# Recognition of a DUF721 domain by a nanobody

The target is a DUF721 domain-containing protein from Acidobacteriota, and the sequence used may represent just one domain of it. The binder is a nanobody (VHH) of 113 residues.

Target sequence: MASALRRARAGEGPVLAWPLACGSTVAERTRAVDFAQGVLRVEVPDVGWRKELQSFAPQYLAVINRYVGESVKRIEFILAGQQLADRADKNGRSTRV

Starting nanobody: DVQLQASGGGSVQAGGSLRLSCVASQNILSLAFLGWYRQVPGSQRERVALIQGGNINYAGSVEGRFTISRDNAKNSIYLQMNNLKPEDSAVYYCRALFGSDYWGQGTQVTVSS

The site is helical. On it the target presents aromatic side chains (Trp49, Phe56, Tyr60), other nonpolar ones (Cys22, Val26, Leu53), polar ones (Thr25, Ser55, Gln59) and charged ones (Glu28, Arg29, Glu52). Residues are numbered sequentially along each chain, not by an antibody scheme.

All structures and binding outcomes here are computed predictions, and none has been measured experimentally. Each candidate is made by editing the incumbent, the best design up to that point, and is compared with it.

## 1. Asn55Thr

Asn55Thr, in CDR2, is predicted to weaken binding greatly. In the incumbent, Asn55 lies against the target's Phe56 and Gln59, whereas the candidate cannot be placed reliably on the target. Threonine is also small and polar, but it branches next to the backbone, which may suit neither the loop's shape nor this surface. Asn55 stays.

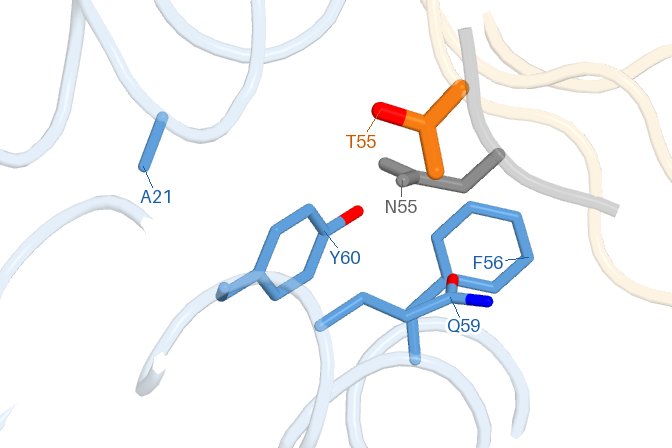
Asn55Thr near the target's Phe56, Gln59 and Tyr60, with the old side chain in gray, the new one in orange and target residues in blue. In every panel, a dashed line is a polar contact in that particular model; the text counts only contacts that most of the models share.

## 2. Leu31Val

Leu31Val, in CDR1, is predicted to be neutral. Leucine only grazes the target's Thr25, and the shorter valine does the same, so there is probably little packing to lose. The edit is not kept.

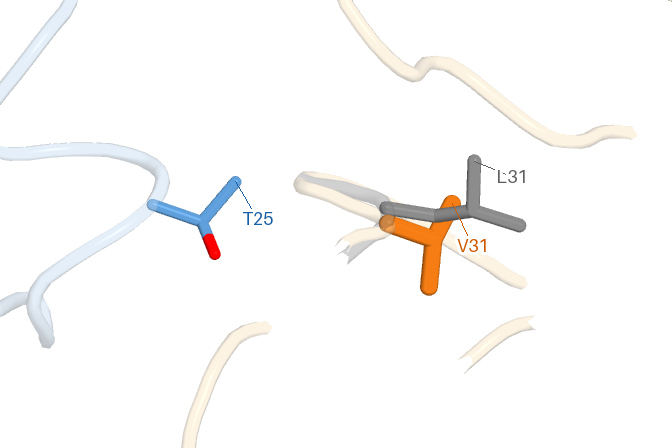
Leu31Val beside the target's Thr25.

## 3. Ser30Leu

With Ser30Leu, the modelled interaction is essentially unchanged. This CDR1 position has only marginal contact with the target's Thr25 before and after. A larger hydrophobic side chain helps when it can bury itself, and this one apparently cannot. Serine remains.

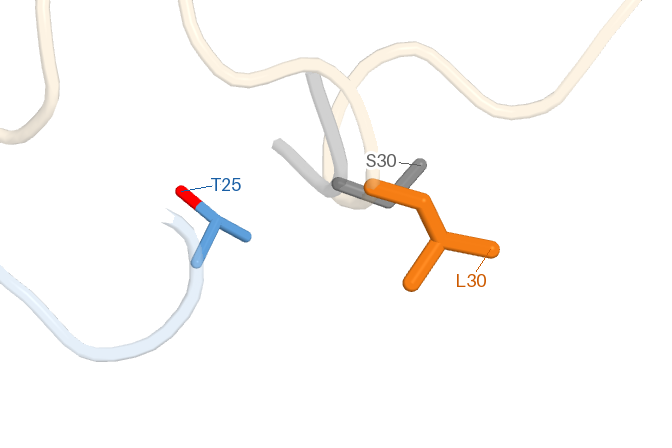
Ser30Leu beside the target's Thr25.

## 4. Ala32Tyr + Asn57Asp

Ala32Tyr + Asn57Asp scores far below the incumbent, and no dependable binding arrangement emerges. Ala32, in CDR1, rests on the target's Trp49, where a tyrosine ring may not fit. Asn57, in CDR2, hydrogen-bonds to the target's Ser55 (including its backbone) and Gln59, and leans on Phe56. Aspartate keeps the shape but trades the amide's hydrogen-bond donor for a negative charge. Either edit could be responsible, and both are dropped.

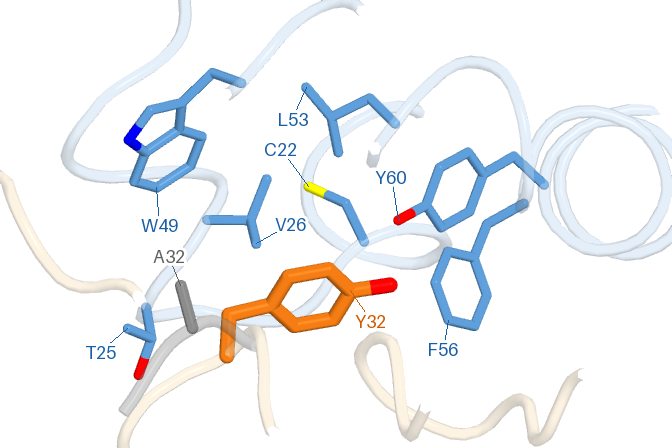
Ala32Tyr, laid onto the earlier design's pose, among target residues including Thr25, Val26, Trp49 and Leu53.

## 5. Ile51Leu + Gly99Phe

The modelled interface deteriorates sharply with Ile51Leu + Gly99Phe. Ile51, in CDR2, only brushes the target's Phe56, and Gly99, in CDR3, only brushes its Arg29, yet the candidate's position on the target becomes uncertain. Such light contacts do not explain the loss. Altered branching at 51 or a bulky ring at 99 might distort a loop, but the effects cannot be separated. Neither edit is kept.

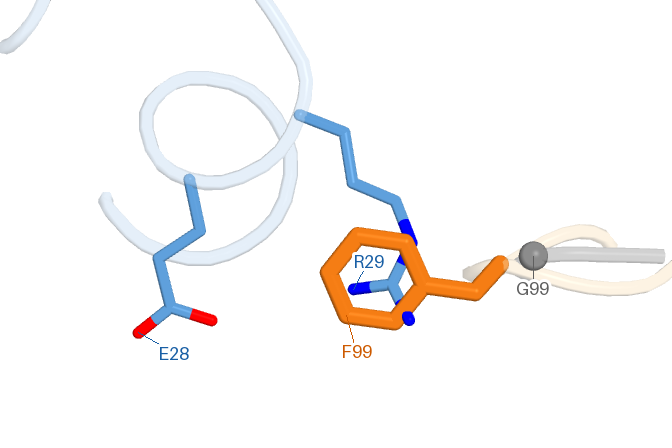
Gly99Phe, laid onto the earlier design's pose, near the target's Glu28 and Arg29.

## 6. Leu31Tyr

Leu31Tyr scores about level with the incumbent. Despite its ring and hydroxyl group, tyrosine merely skims the target's Thr25, as leucine does. With valine also tolerated, size seems to matter little at this CDR1 position. The incumbent stands.

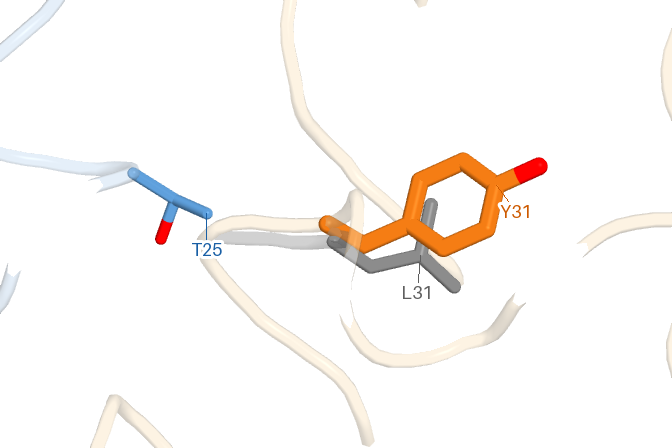
Leu31Tyr next to the target's Thr25.

## 7. Leu29Val

Leu29Val is predicted to leave binding much as it is. Both side chains sit at the fringe of the interface, with only faint contact between this part of CDR1 and the target's Thr25. The extra length of leucine appears to contribute little, and the edit is set aside.

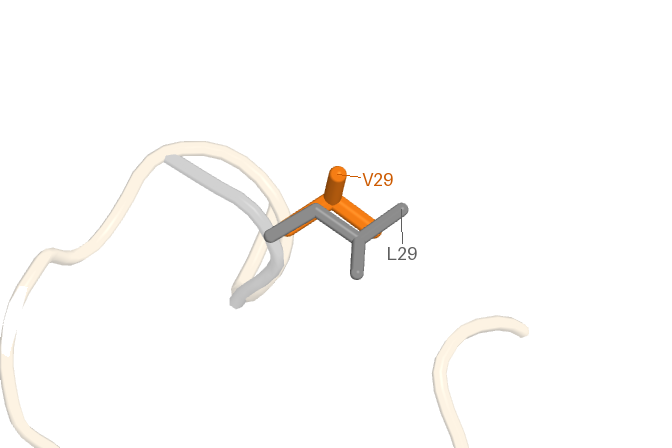
Leu29Val, with no target residue close enough to be drawn.

## 8. Leu31Phe + Gly54Asp

With Leu31Phe + Gly54Asp, the modelled interaction gets stronger. Phe31 grazes the target's Thr25 just as leucine does, and CDR2 position 54 has no consistent target contact as either glycine or aspartate. The gain appears elsewhere: Phe98, in CDR3, now lies against the target's Trp49. This suggests an indirect adjustment of the loops that brings two aromatic side chains together, although neither edit can be credited alone. Both are carried forward in the new incumbent.

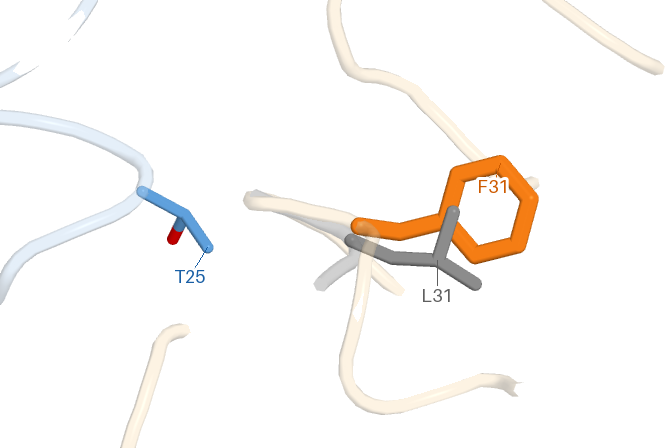
Leu31Phe beside the target's Thr25.

## 9. Ala32His

Ala32His is predicted to be strongly deleterious. In the incumbent, the alanine nestles against the target's Thr25 and Trp49, but with histidine no trustworthy complex is obtained. A space suited to a methyl group plausibly cannot take a polar ring, which is consistent with the earlier candidate carrying Tyr32. Alanine is retained.

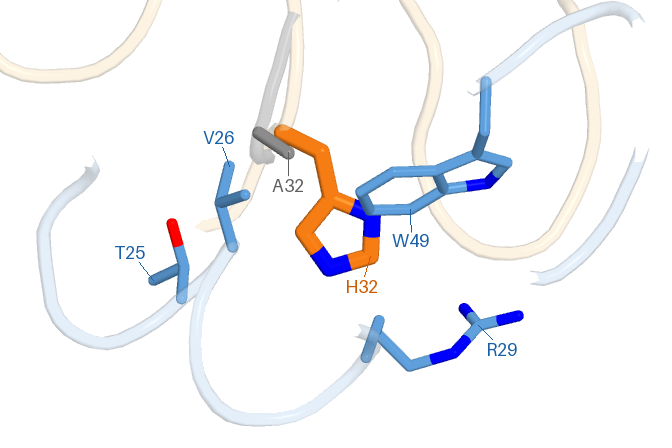
Ala32His among the target's Thr25, Val26, Arg29 and Trp49.

## 10. Gly99Ala

Gly99Ala is predicted to strengthen binding. Alanine, like glycine, has only glancing contact with the target's Arg29, so direct contacts do not account for the gain. A methyl group restricts the backbone while adding little bulk, unlike the phenylalanine tried earlier, and may steady CDR3 in a useful shape. The candidate becomes the incumbent.

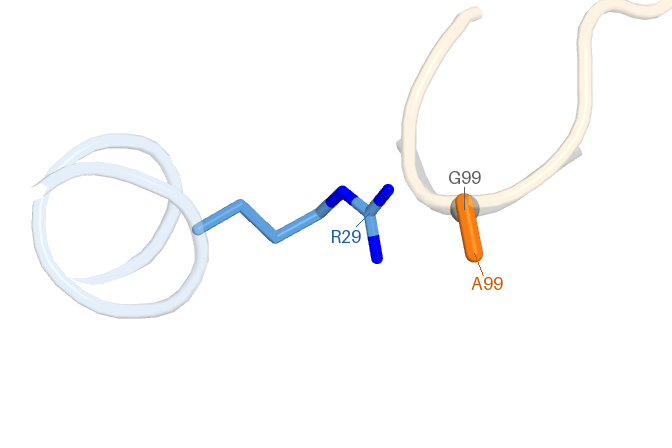
Gly99Ala near the target's Arg29.

## 11. Phe98Gly

Phe98Gly is predicted to be roughly neutral. In the incumbent, this CDR3 residue lies across the target's Thr25, Glu28, Arg29 and Trp49, and its backbone hydrogen-bonds to Trp49. Glycine loses the packing but preserves the hydrogen bond. The main chain may therefore matter more than the ring, which also cautions against attributing the gain in candidate 8 to the ring's contact alone. Phe98 stays.

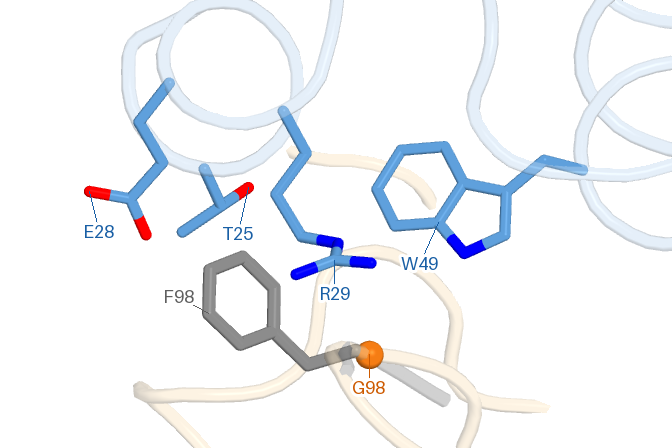
Phe98Gly with the target's Thr25, Glu28, Arg29 and Trp49.

## 12. Ser30Gly

The modelled interface holds steady with Ser30Gly. The position remains on the verge of contact with the target's Thr25. Since neither enlarging nor removing the side chain makes a clear difference, it probably has little part in recognition. The edit is not adopted.

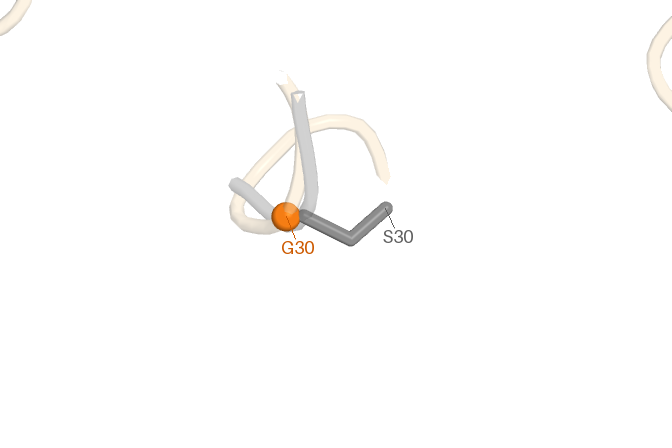
Ser30Gly, with no target residue near enough to be shown.

## 13. Leu29Asn

Leu29Asn scores about the same as the incumbent. The polar amide has the same slight contact with the target's Thr25 as the hydrophobic leucine. Together with the valine result, this suggests that the target is largely indifferent to the chemistry here. Leucine is kept.

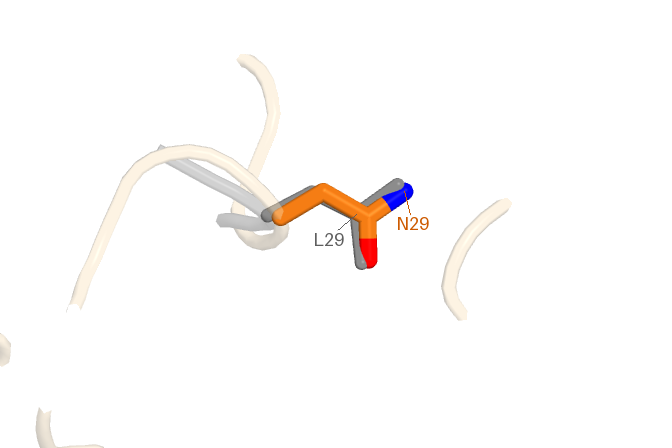
Leu29Asn, with no target residue within drawing range.

## 14. Ala32Asp

With Ala32Asp, the modelled interaction gets much weaker. Alanine's fit against the target's Thr25 and Trp49 gives way to a complex whose geometry is uncertain. Aspartate is smaller than histidine or tyrosine but still exceeds alanine, and burying its charge would be costly. All three results are compatible with a tight, mostly nonpolar space. The edit is discarded.

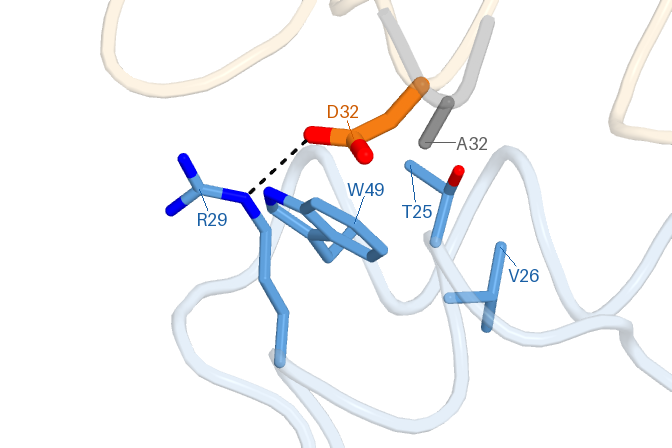
Ala32Asp surrounded by the target's Thr25, Val26, Arg29 and Trp49.

## 15. Arg95Ser

Arg95Ser scores far below the incumbent. Arg95, in CDR3, forms a salt bridge with the target's Glu52, while the short, uncharged serine makes no lasting contact with the target. The loss spreads: the binder's Ala32 parts from the target's Thr25, and Phe98 no longer lies against Glu28 or Trp49. The salt bridge thus seems to help seat both CDR1 and CDR3. Arginine remains.

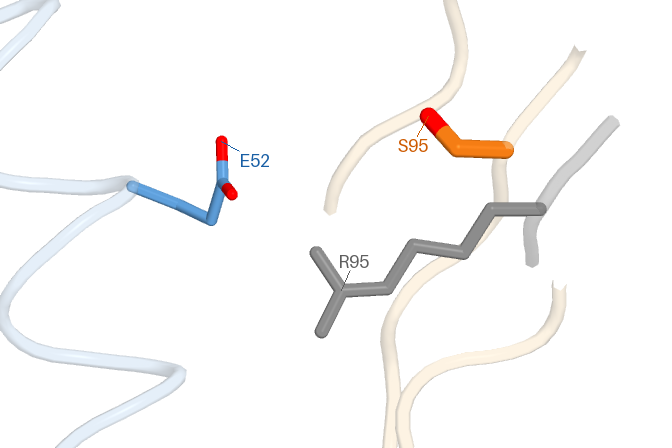
Arg95Ser opposite the target's Glu52.

## 16. Gln52Asn + Phe98Gly

Gln52Asn + Phe98Gly is predicted to be about neutral. The binder's Gln52, in CDR2, hydrogen-bonds to the target's Tyr60 and Cys22 backbone, and contacts Val26, Phe56 and Tyr60. The shorter asparagine loses Cys22 and Val26 but keeps the aromatic contacts and the bond to Tyr60. Gly98 again sheds the ring's packing and preserves the backbone bond to the target's Trp49. As Phe98Gly alone is neutral, the shorter amide appears sufficient. The incumbent is unchanged.

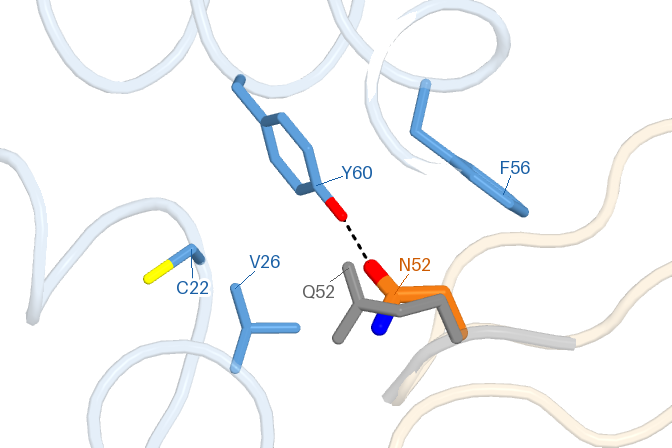
Gln52Asn among the target's Cys22, Val26, Phe56 and Tyr60.

## 17. Gln52His + Ala99Ser

Gln52His + Ala99Ser is predicted to weaken binding severely, leaving the nanobody without a credible placement. A rigid histidine ring may be unable to reproduce the amide's fit against the target's Phe56 and Tyr60. Serine adds a hydroxyl where alanine only grazes the target's Arg29. Histidine is the likelier culprit, given the close contacts at position 52, but neither edit is tested alone. Both are rejected.

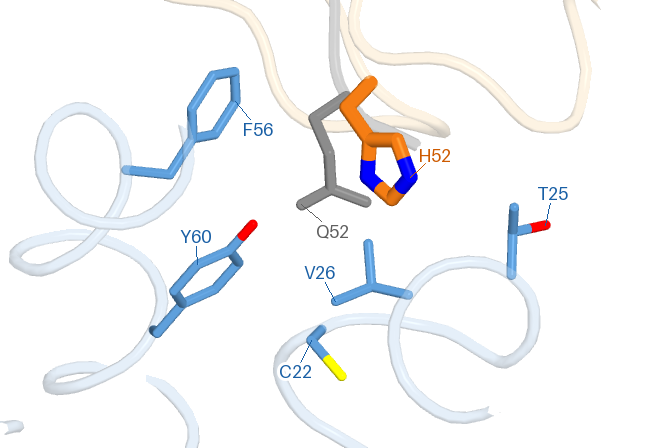
Gln52His near the target's Cys22, Thr25, Val26, Phe56 and Tyr60.

## The final design

The best design overall is candidate 10, which carries Leu31Phe + Gly54Asp + Gly99Ala. It scores far above the starting nanobody, and its interface is predicted with confidence.

Final nanobody: DVQLQASGGGSVQAGGSLRLSCVASQNILSFAFLGWYRQVPGSQRERVALIQGDNINYAGSVEGRFTISRDNAKNSIYLQMNNLKPEDSAVYYCRALFASDYWGQGTQVTVSS

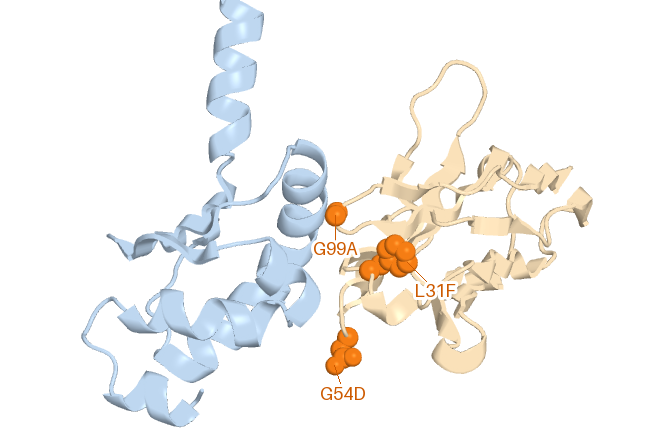
The whole final complex, with the target in pale blue, the binder in pale orange and the side chains that differ from the start as orange spheres.

## What the target wants from a binder

The predictions favor a positive charge facing the target's Glu52, supplied by the binder's Arg95. In the final model, framework residues Arg47 and Tyr37 add a salt bridge and a hydrogen bond to that glutamate. Against the target's Thr25 and Trp49, the small, nonpolar Ala32 is preferred. The binder's Phe33, Leu50 and Leu97 provide hydrophobic cover across Trp49, Leu53 and Phe56, although these binder positions, like 37 and 47, are never varied.

Around the target's Phe56, Gln59 and Tyr60, the models favor amides in CDR2: glutamine or asparagine at 52, Asn55 and, on less direct evidence, Asn57. Position 98 keeps its backbone bond to the target's Trp49 even without a ring, and positions 29 to 31 accept varied side chains. The predicted gains come from the margins, through Ala99 and the pairing of Phe31 with Asp54, probably by way of loop shape.

The predictions argue against bulk or charge at binder position 32, threonine at 55 and loss of the arginine at 95. His52, Asp57, Leu51, Phe99 and Ser99 also warrant caution, though each appears only alongside another edit.